Scientist: What stands out at this site on the YokE-like PH domain-containing protein from Staphylococcus?

Colleague: An arginine on a strand, directly after a pair of tyrosines. The structures and effects discussed here are all computed from predicted interfaces, not measured.

Scientist: The target sequence is: MILDRINPDDLFPTEHIETSVLGIMPYQMKDMTKRFEAAYVATNERLILNVDMDGQFYYRNIQFSEIKGIKTIDNALEITFDYGVFTLEESDADKVKAMSEYLHSKI

The starting antibody Fv is: VH: QVQLVQSGAELKKPGASVKLSCKASGYTLRYLYISWVKQATGQGLEWIGEIDVNSGYTYYNEKFKGRATLTADKSTSTAYMELRSLRSEDSAVYFCARIVNVYGGLIWGTGTTVTVSS VL: DIQMTQSPSSLSASVGDRVTITCKASDHVNNFLAWYQQKPGQAPRLLISGASKLETGVPSRFSGSGTGKDYTLTISSLQPEDFATYYCQQSLGPTTTFGGGTKVEIK

Structure prediction before any mutation:
């Protein structure tokens, strides 16, 4: 599975990819951090989170209305939801900027 | 609110199959995920699997893989769970539930009782 | 698979008591944790998602806390309608598991 790509068959007929960003999503533990490869893919309708949990792939569809905040620092993208905060790190800075600009325009 | 309406109770013999339905009604959720959960009488909750109703993509508890089949009809916002080769230990209430947010969380349907007896 | 160990398996309490139920995960679930209440003959009711987010319509006497592997549901002042079985659930990644349940009974 390629995390920053979506099978065209999984998109609605009027849906298209606007931007995507690949990176590392840290999951904080008491005494260590697990680090998973992950990507955000934004379409004209939704934000999709794809995660590779040590070879176990999954995804979630995120409505733009669930996004409560977006912060960027060069190579990192932090998205705030009512229920928590997710940080994507070690990303391409241009893609982080593009994602942030797009998501701000949708919320 | 989205409501989950499950099909009626089933009485089956060992070796038969059953196909249960779970229809989302009320507001239409275009990005609907449905989980299926088993609860035998007086027992805890056991996850069977999950389906994205739109894409048809599925995840299974390994324990049920090969006997349970999850399908969906996105045009009617309906998920299905088929359980094959029924045994007495499959007697249970089977719930469908929708995932609430990125962290999970389930809003549950009313459940369907399946009774397997000889 | 991440196993959830819920304790105690049962408890007896009086109206007005503070009740604490714990779930310990075999690996970090990073706040991908929900709590449910179930009364006999009923479907489970979602109380808390994201470890600590109280769901709409759930009384404020319920609260969730914890991080990493260790999570707690607290009922600050037990009411007659709170006698039920409580379950935790982890939902990190594509698979999910439930705790074994805690039956809260009238003393």
């Amino acid at each position: 599975m390629i995390l920053d790509r979506i099978n065209p068959d999984d998109l609605f007929p009027t849906e298209h990819i606007e931007t995507s960003v690949l990176g590392i999503m840290p999951y904080q533990m008491k005494d260590m951090t697990k680090r998973f490869e992950a990507a955000y893919v934004a379409t004209n309708e939704r934000l999709i989170l794809n995660v590779d949990m040590d070879g176990q792939f999954y995804y979630r569809n995120i409505q733009f209305s669930e996004i409560k905040g977006i912060k960027t620092i060069d190579n990192a993208l932090e998205i705030t939801f009512d229920y928590g905060v997710f940080t994507l790190e070690e990303s391409d800075a241009d893609k982080v900027k593009a994602m942030s600009e797009y998501l701000h325009s949708k919320i | 609110q989205v409501q989950l309406v499950q099909s009626g109770a089933e009485l089956k013999k060992p070796g038969a199959s059953v196909k249960l339905s779970c229809k989302a009604s009320g507001y239409t959720l275009r990005y609907l995920y449905i989980s299926w959960v088993k609860q035998a009488t007086g027992q805890g909750l056991e996850w069977i699997g999950e389906i994205d109703v739109n894409s048809g993509y599925t995840y299974y508890n390994e324990k049920f893989k090969g006997r349970a089949t999850l399908t969906a009809d996105k045009s009617t916002s309906t998920a299905y769970m088929e359980l094959r080769s029924l045994r007495s230990e499959d007697s249970a209430v089977y719930f469908c539930a929708r995932i609430v947010n990125v962290y999970g969380g389930l809003i549950w349907g009313t459940g369907t009782t399946v009774t397997v007896s000889s | 698979d991440i196993q959830m160990t819920q304790s105690p398996s049962s408890l007896s309490a009086s109206v007005g008591d503070r009740v604490t139920i714990t779930c310990k995960a075999s690996d970090h679930v990073n706040n991908f944790l929900a709590w449910y209440q179930q009364k006999p003959g009923q479907a489970p009711r979602l109380l808390i998602s994201g470890a600590s987010k109280l769901e709409t319509g759930v009384p404020s006497r319920f609260s969730g806390s914890g991080t990493g592997k260790d999570y707690t549901l607290t009922i600050s002042s037990l009411q007659p309608e709170d006698f039920a079985t409580y379950y935790c659930q982890q939902s990190l990644g594509p698979t999910t598991t439930f705790g074994g349940g805690t039956k809260v009974e009238i003393k």

Numbering runs sequentially along each chain, and residues not marked heavy or light are the target's. What does heavy Tyr31Gly + heavy Tyr103Ala do?

Colleague: Heavy Tyr31 lies against Phe12, Arg46 and Asn61 and hydrogen-bonds to Glu45, while heavy Tyr103 covers Tyr83, Gly84 and Phe86. Predicted affinity falls sharply. No reliable pose emerges, perhaps because so much aromatic surface is gone.

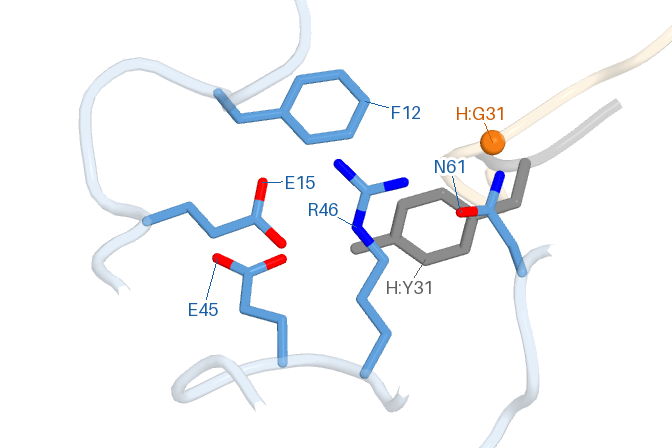
Heavy Tyr31Gly near Phe12, Glu45, Arg46 and Asn61, with the old side chain gray, the new residue orange and the target blue. These views use one predicted model apiece and draw its polar contacts as dashes; the text goes by what most predictions agree on, which may be fewer bonds.

Scientist: And heavy Ser55Ala + heavy Tyr103Glu?

Colleague: Heavy Ser55 hydrogen-bonds to target Tyr59, and heavy Tyr103 covers the Phe86 patch. The calculation strongly disfavors this variant. Its placement is uncertain, but removing a hydroxyl and putting an acid beside aromatic rings could both cost.

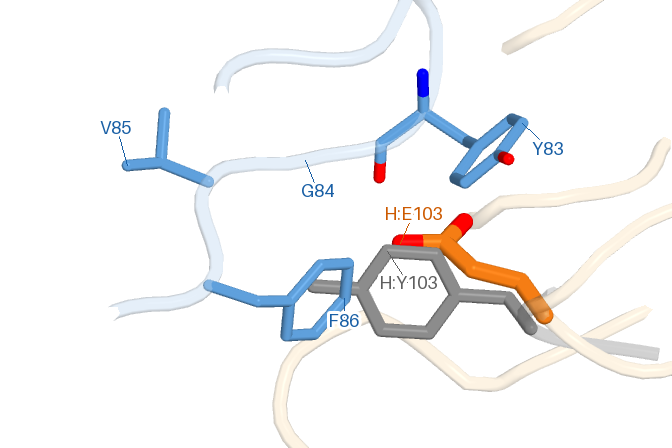
Heavy Tyr103Glu beside Tyr83, Gly84 and Phe86.

Scientist: What about heavy Tyr31Asp + heavy Tyr59Arg?

Colleague: Heavy Tyr31 bonds to Glu45, and heavy Tyr59 rests on Tyr58. The variant is much less likely to bind, by the model. It has no dependable pose, though Glu45 might repel the aspartate.

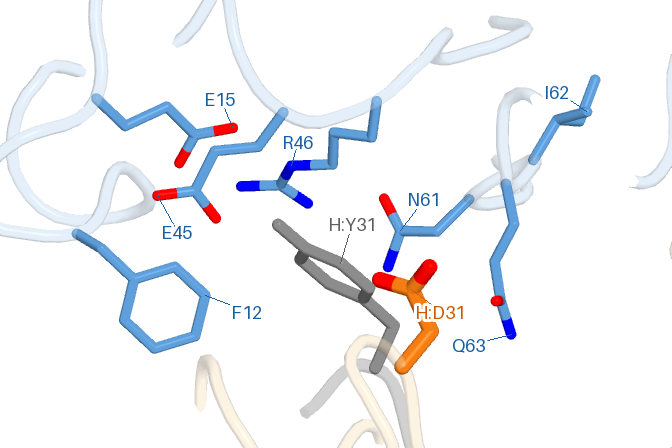
Heavy Tyr31Asp overlaid on the reference pose, near Phe12, Glu45 and Arg46.

Scientist: Heavy Arg30Asp + heavy Tyr59Asp?

Colleague: Heavy Arg30 touches Phe12 and forms a salt bridge with Glu45, while heavy Tyr59 meets Tyr58. This is a far poorer predicted binder. The geometry is unresolved, but reversing the charge facing Glu45 plausibly contributes.

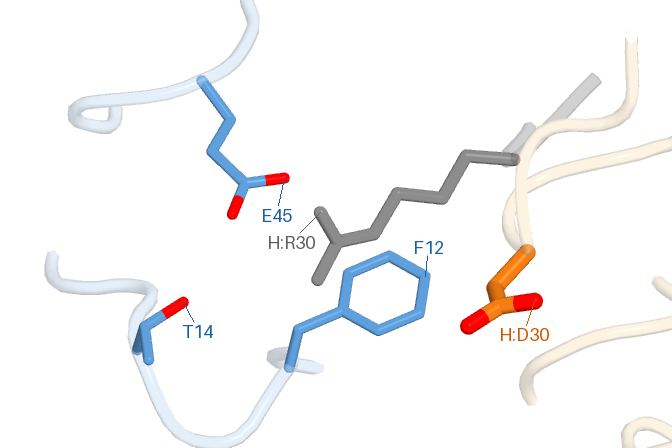
Heavy Arg30Asp overlaid on the reference pose, near Phe12, Thr14 and Glu45.

Scientist: How does heavy Glu50Trp + light His28Gln fare?

Colleague: Heavy Glu50 pairs with the charge of Arg60, and light His28 leans on Met29. Predicted affinity drops steeply. The model cannot settle on a pose; tryptophan cannot form that salt bridge and may crowd the interface.

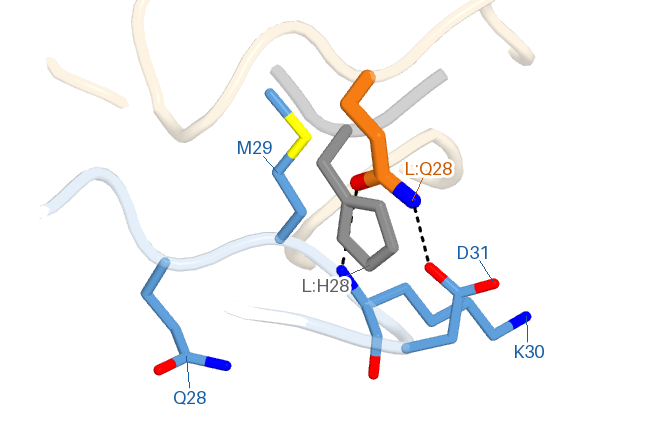
Light His28Gln beside Gln28, Met29 and Asp31.

Scientist: Heavy Tyr59Leu + heavy Ile99Trp?

Colleague: Heavy Tyr59 contacts Tyr58, and heavy Ile99 grazes Arg60. The pair is disfavored by the calculation. With no trustworthy pose, lost ring contact and added bulk are only possible explanations.

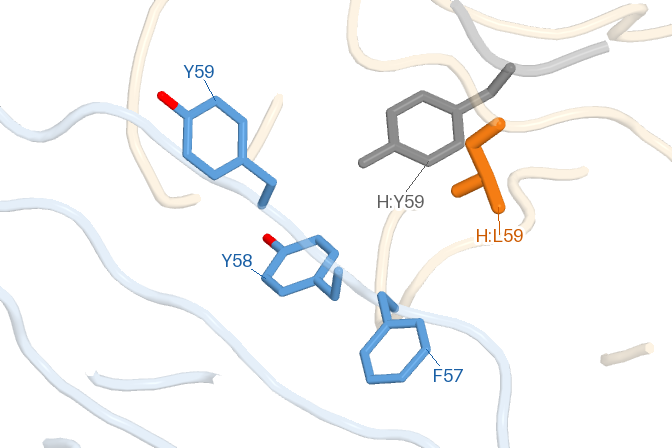
Heavy Tyr59Leu near target Phe57, Tyr58 and Tyr59.

Scientist: What happens with heavy Tyr33Arg + light Thr96Ser?

Colleague: Heavy Tyr33 touches target Tyr59 and hydrogen-bonds to Asn61, including its backbone. Light Thr96 has no lasting target contact. Predicted affinity rises greatly, and this variant replaces the starting design as the reference.

The arginine lies along target Tyr59 and bonds to its backbone. Heavy Glu50 gains a hydrogen bond to Tyr58, heavy Asp52 switches from target Tyr59 to Asn61, and heavy Ser55 loses its bond. A long, flexible donor may suit this strand, although light Ser96 could help indirectly while still making no steady contact.

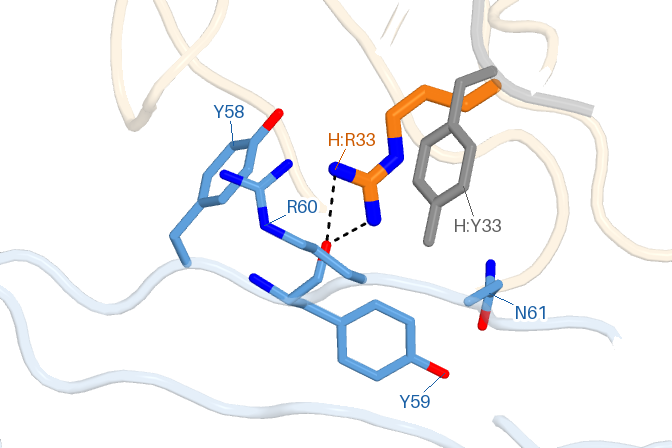
Heavy Tyr33Arg beside target Tyr58, Tyr59, Arg60 and Asn61.

Scientist: From there, heavy Tyr59Ile + light Phe32Asp?

Colleague: Heavy Tyr59 now touches Tyr58 and bonds to the target Tyr59 backbone. Light Phe32 sits against Arg60 and Phe86. The variant is a much poorer predicted binder. Isoleucine only brushes Phe57, and aspartate scarcely reaches Arg60, suggesting that an opposite charge cannot make up for the lost rings.

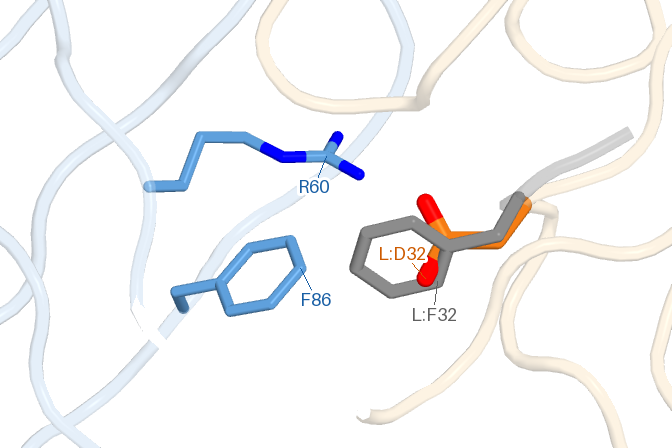
Light Phe32Asp near Arg60 and Phe86.

Scientist: And heavy Tyr57His + light Ser91Asn?

Colleague: Heavy Tyr57 contacts Met1 and target Tyr59 and bonds to Asp10, while light Ser91 skims Arg60. The calculation favors this pair, so it joins the reference.

Histidine keeps the Asp10 bond and target Tyr59 contact, and the light Asn91 backbone bonds to Arg60. Heavy Asp52 and heavy Ser55 regain bonds to target Tyr59, though some contacts elsewhere disappear. The smaller ring may let its loop settle closer, but neither mutation is isolated.

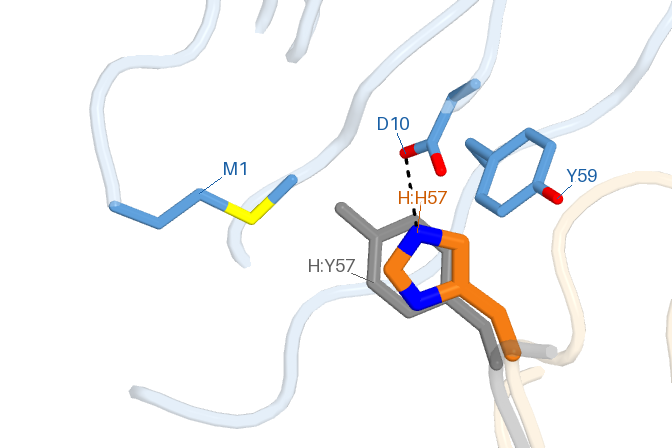
Heavy Tyr57His near target Met1, Asp10 and Tyr59.

Scientist: What about heavy Arg33Asp + heavy Tyr103Met?

Colleague: Heavy Arg33 bonds to Tyr58 and the target Tyr59 backbone. Heavy Tyr103 touches Phe81, Gly84 and Phe86 and bonds to the Gly84 backbone. Predicted affinity falls. Aspartate bonds to Asn61 instead, and methionine meets Tyr83 and Phe86. Losing the arginine's reach along the strand may contribute.

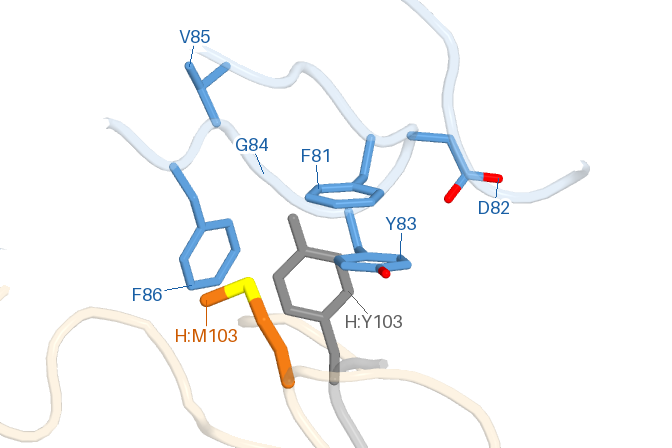
Heavy Tyr103Met near Phe81, Tyr83, Gly84 and Phe86.

Scientist: Heavy Val102Asp + light Asn30Ser?

Colleague: Heavy Val102 nestles among Ile62, Phe81 and Phe86, its backbone bonding to Arg60 and Glu66. Light Asn30 bonds to the Gln28 backbone. By the model, binding becomes less likely. Aspartate turns toward Arg60 and Asn61, and serine touches Phe86. The hydrophobic pocket probably accommodates a charge poorly.

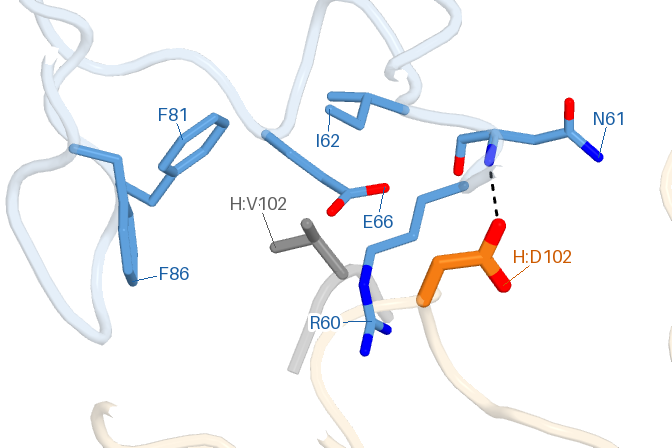
Heavy Val102Asp near Arg60, Ile62, Phe81 and Phe86.

Scientist: And heavy Val102Thr + light Asp27Ser?

Colleague: Heavy Val102 occupies that pocket, while light Asp27 touches Met29 and Lys30 and bonds to the latter's backbone. This is a poorer predicted binder. Threonine adds bonds to Glu66 and the Asn61 backbone but leaves Phe81 and Phe86, and serine loses Met29. Extra hydrogen bonds apparently fail to offset the lost nonpolar contact.

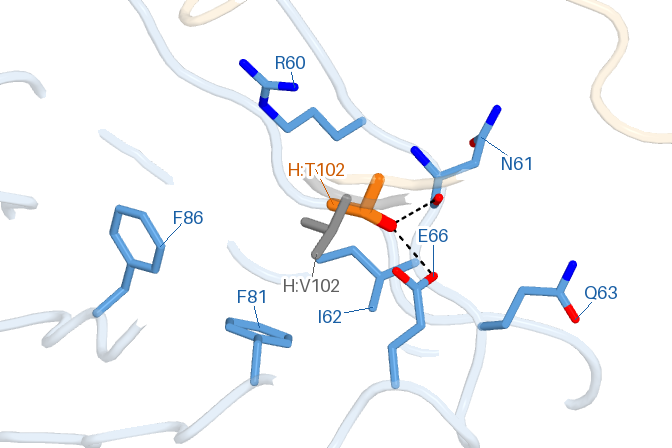
Heavy Val102Thr near Ile62, Glu66, Phe81 and Phe86.

Scientist: Heavy Tyr103Val + light Gly50Lys?

Colleague: Heavy Tyr103 spans Phe81, Gly84 and Phe86, and light Gly50 lies just within reach of Tyr83. Predicted affinity is essentially unchanged, so the reference stays. Valine touches Tyr83 and Phe86, while lysine and heavy Asn101 both engage Tyr83, possibly compensating for the missing ring.

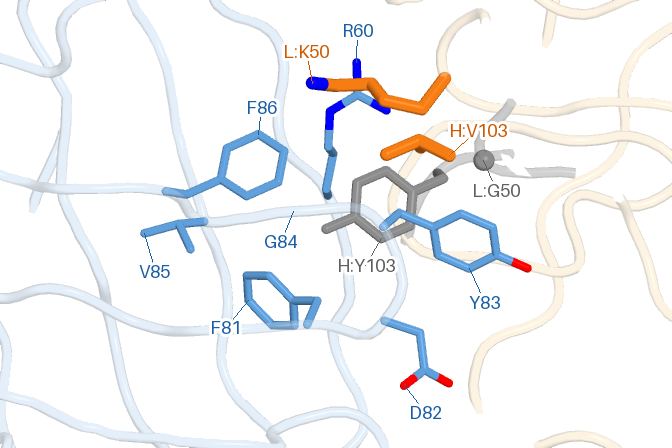
Heavy Tyr103Val + light Gly50Lys around Phe81, Tyr83 and Phe86.

Scientist: How about heavy Glu50Tyr + heavy Tyr103Phe?

Colleague: Heavy Glu50 touches and bonds to Tyr58, and heavy Tyr103 bonds to the Gly84 backbone. The calculation disfavors the variant. Both new rings retain their positions' nonpolar contacts, but those hydrogen bonds vanish, as do bonds from heavy Asp52 to Asn61 and heavy Ser55 to target Tyr59. A thinner polar network may be responsible.

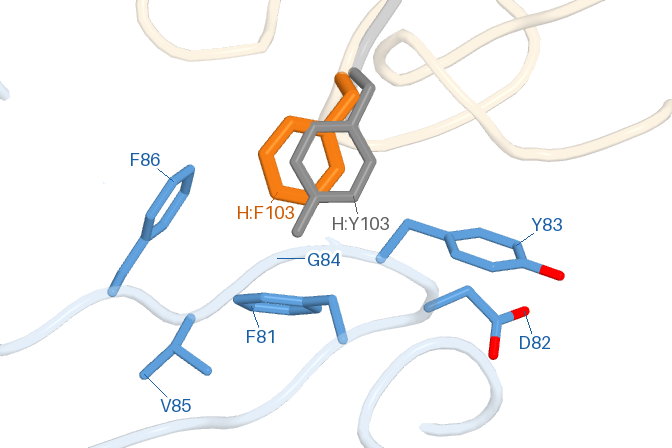
Heavy Tyr103Phe near Phe81, Gly84 and Phe86.

Scientist: And heavy Tyr103Arg + light Gly50Phe?

Colleague: Again, heavy Tyr103 covers Phe81, Gly84 and Phe86, with light Gly50 at the edge of Tyr83. The variant is about as likely to bind, by the model, and is not kept. Arginine lies against Tyr83, while phenylalanine reaches Tyr83 and Phe86, so the light chain may take over covering this patch.

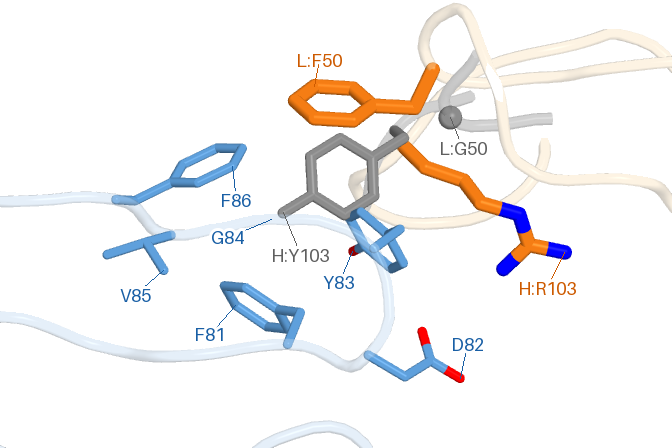
Heavy Tyr103Arg + light Gly50Phe around Tyr83, Gly84 and Phe86.

Scientist: Which design comes out best overall?

Colleague: Heavy Tyr33Arg + heavy Tyr57His + light Ser91Asn + light Thr96Ser, a far better predicted binder than the start, with a confidently modelled interface: VH: QVQLVQSGAELKKPGASVKLSCKASGYTLRYLRISWVKQATGQGLEWIGEIDVNSGHTYYNEKFKGRATLTADKSTSTAYMELRSLRSEDSAVYFCARIVNVYGGLIWGTGTTVTVSS VL: DIQMTQSPSSLSASVGDRVTITCKASDHVNNFLAWYQQKPGQAPRLLISGASKLETGVPSRFSGSGTGKDYTLTISSLQPEDFATYYCQQNLGPTSTFGGGTKVEIK

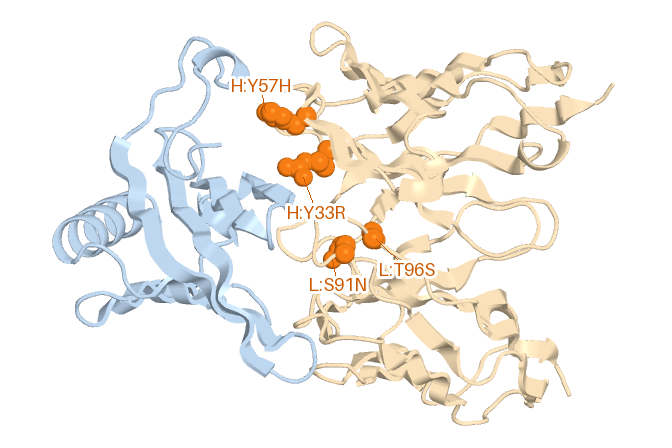
The final complex, with the target pale blue, the binder pale orange and side chains that differ from the start as orange spheres.

Scientist: So what does this target want?

Colleague: Every mutation comes paired, so individual preferences are inferences. Along the strand from Tyr58 to Asn61, the predictions favor hydrogen-bonding side chains, namely heavy Arg33, Glu50, Asp52 and Ser55, flanked by rings at heavy 59 and light 32. Heavy His57 bonds to Asp10, and the light Asn91 backbone to Arg60.

They also favor a positive charge at heavy 30 and tyrosine at heavy 31 by Glu45 and Phe12, and a small nonpolar residue at heavy 102. Heavy Tyr103 suits the Phe86 patch but seems replaceable when light 50 adds contact. The predictions argue against acids facing Glu45, polar groups in the Ile62 pocket, bulky rings at heavy 50, and stripping away aromatic contact without replacing it.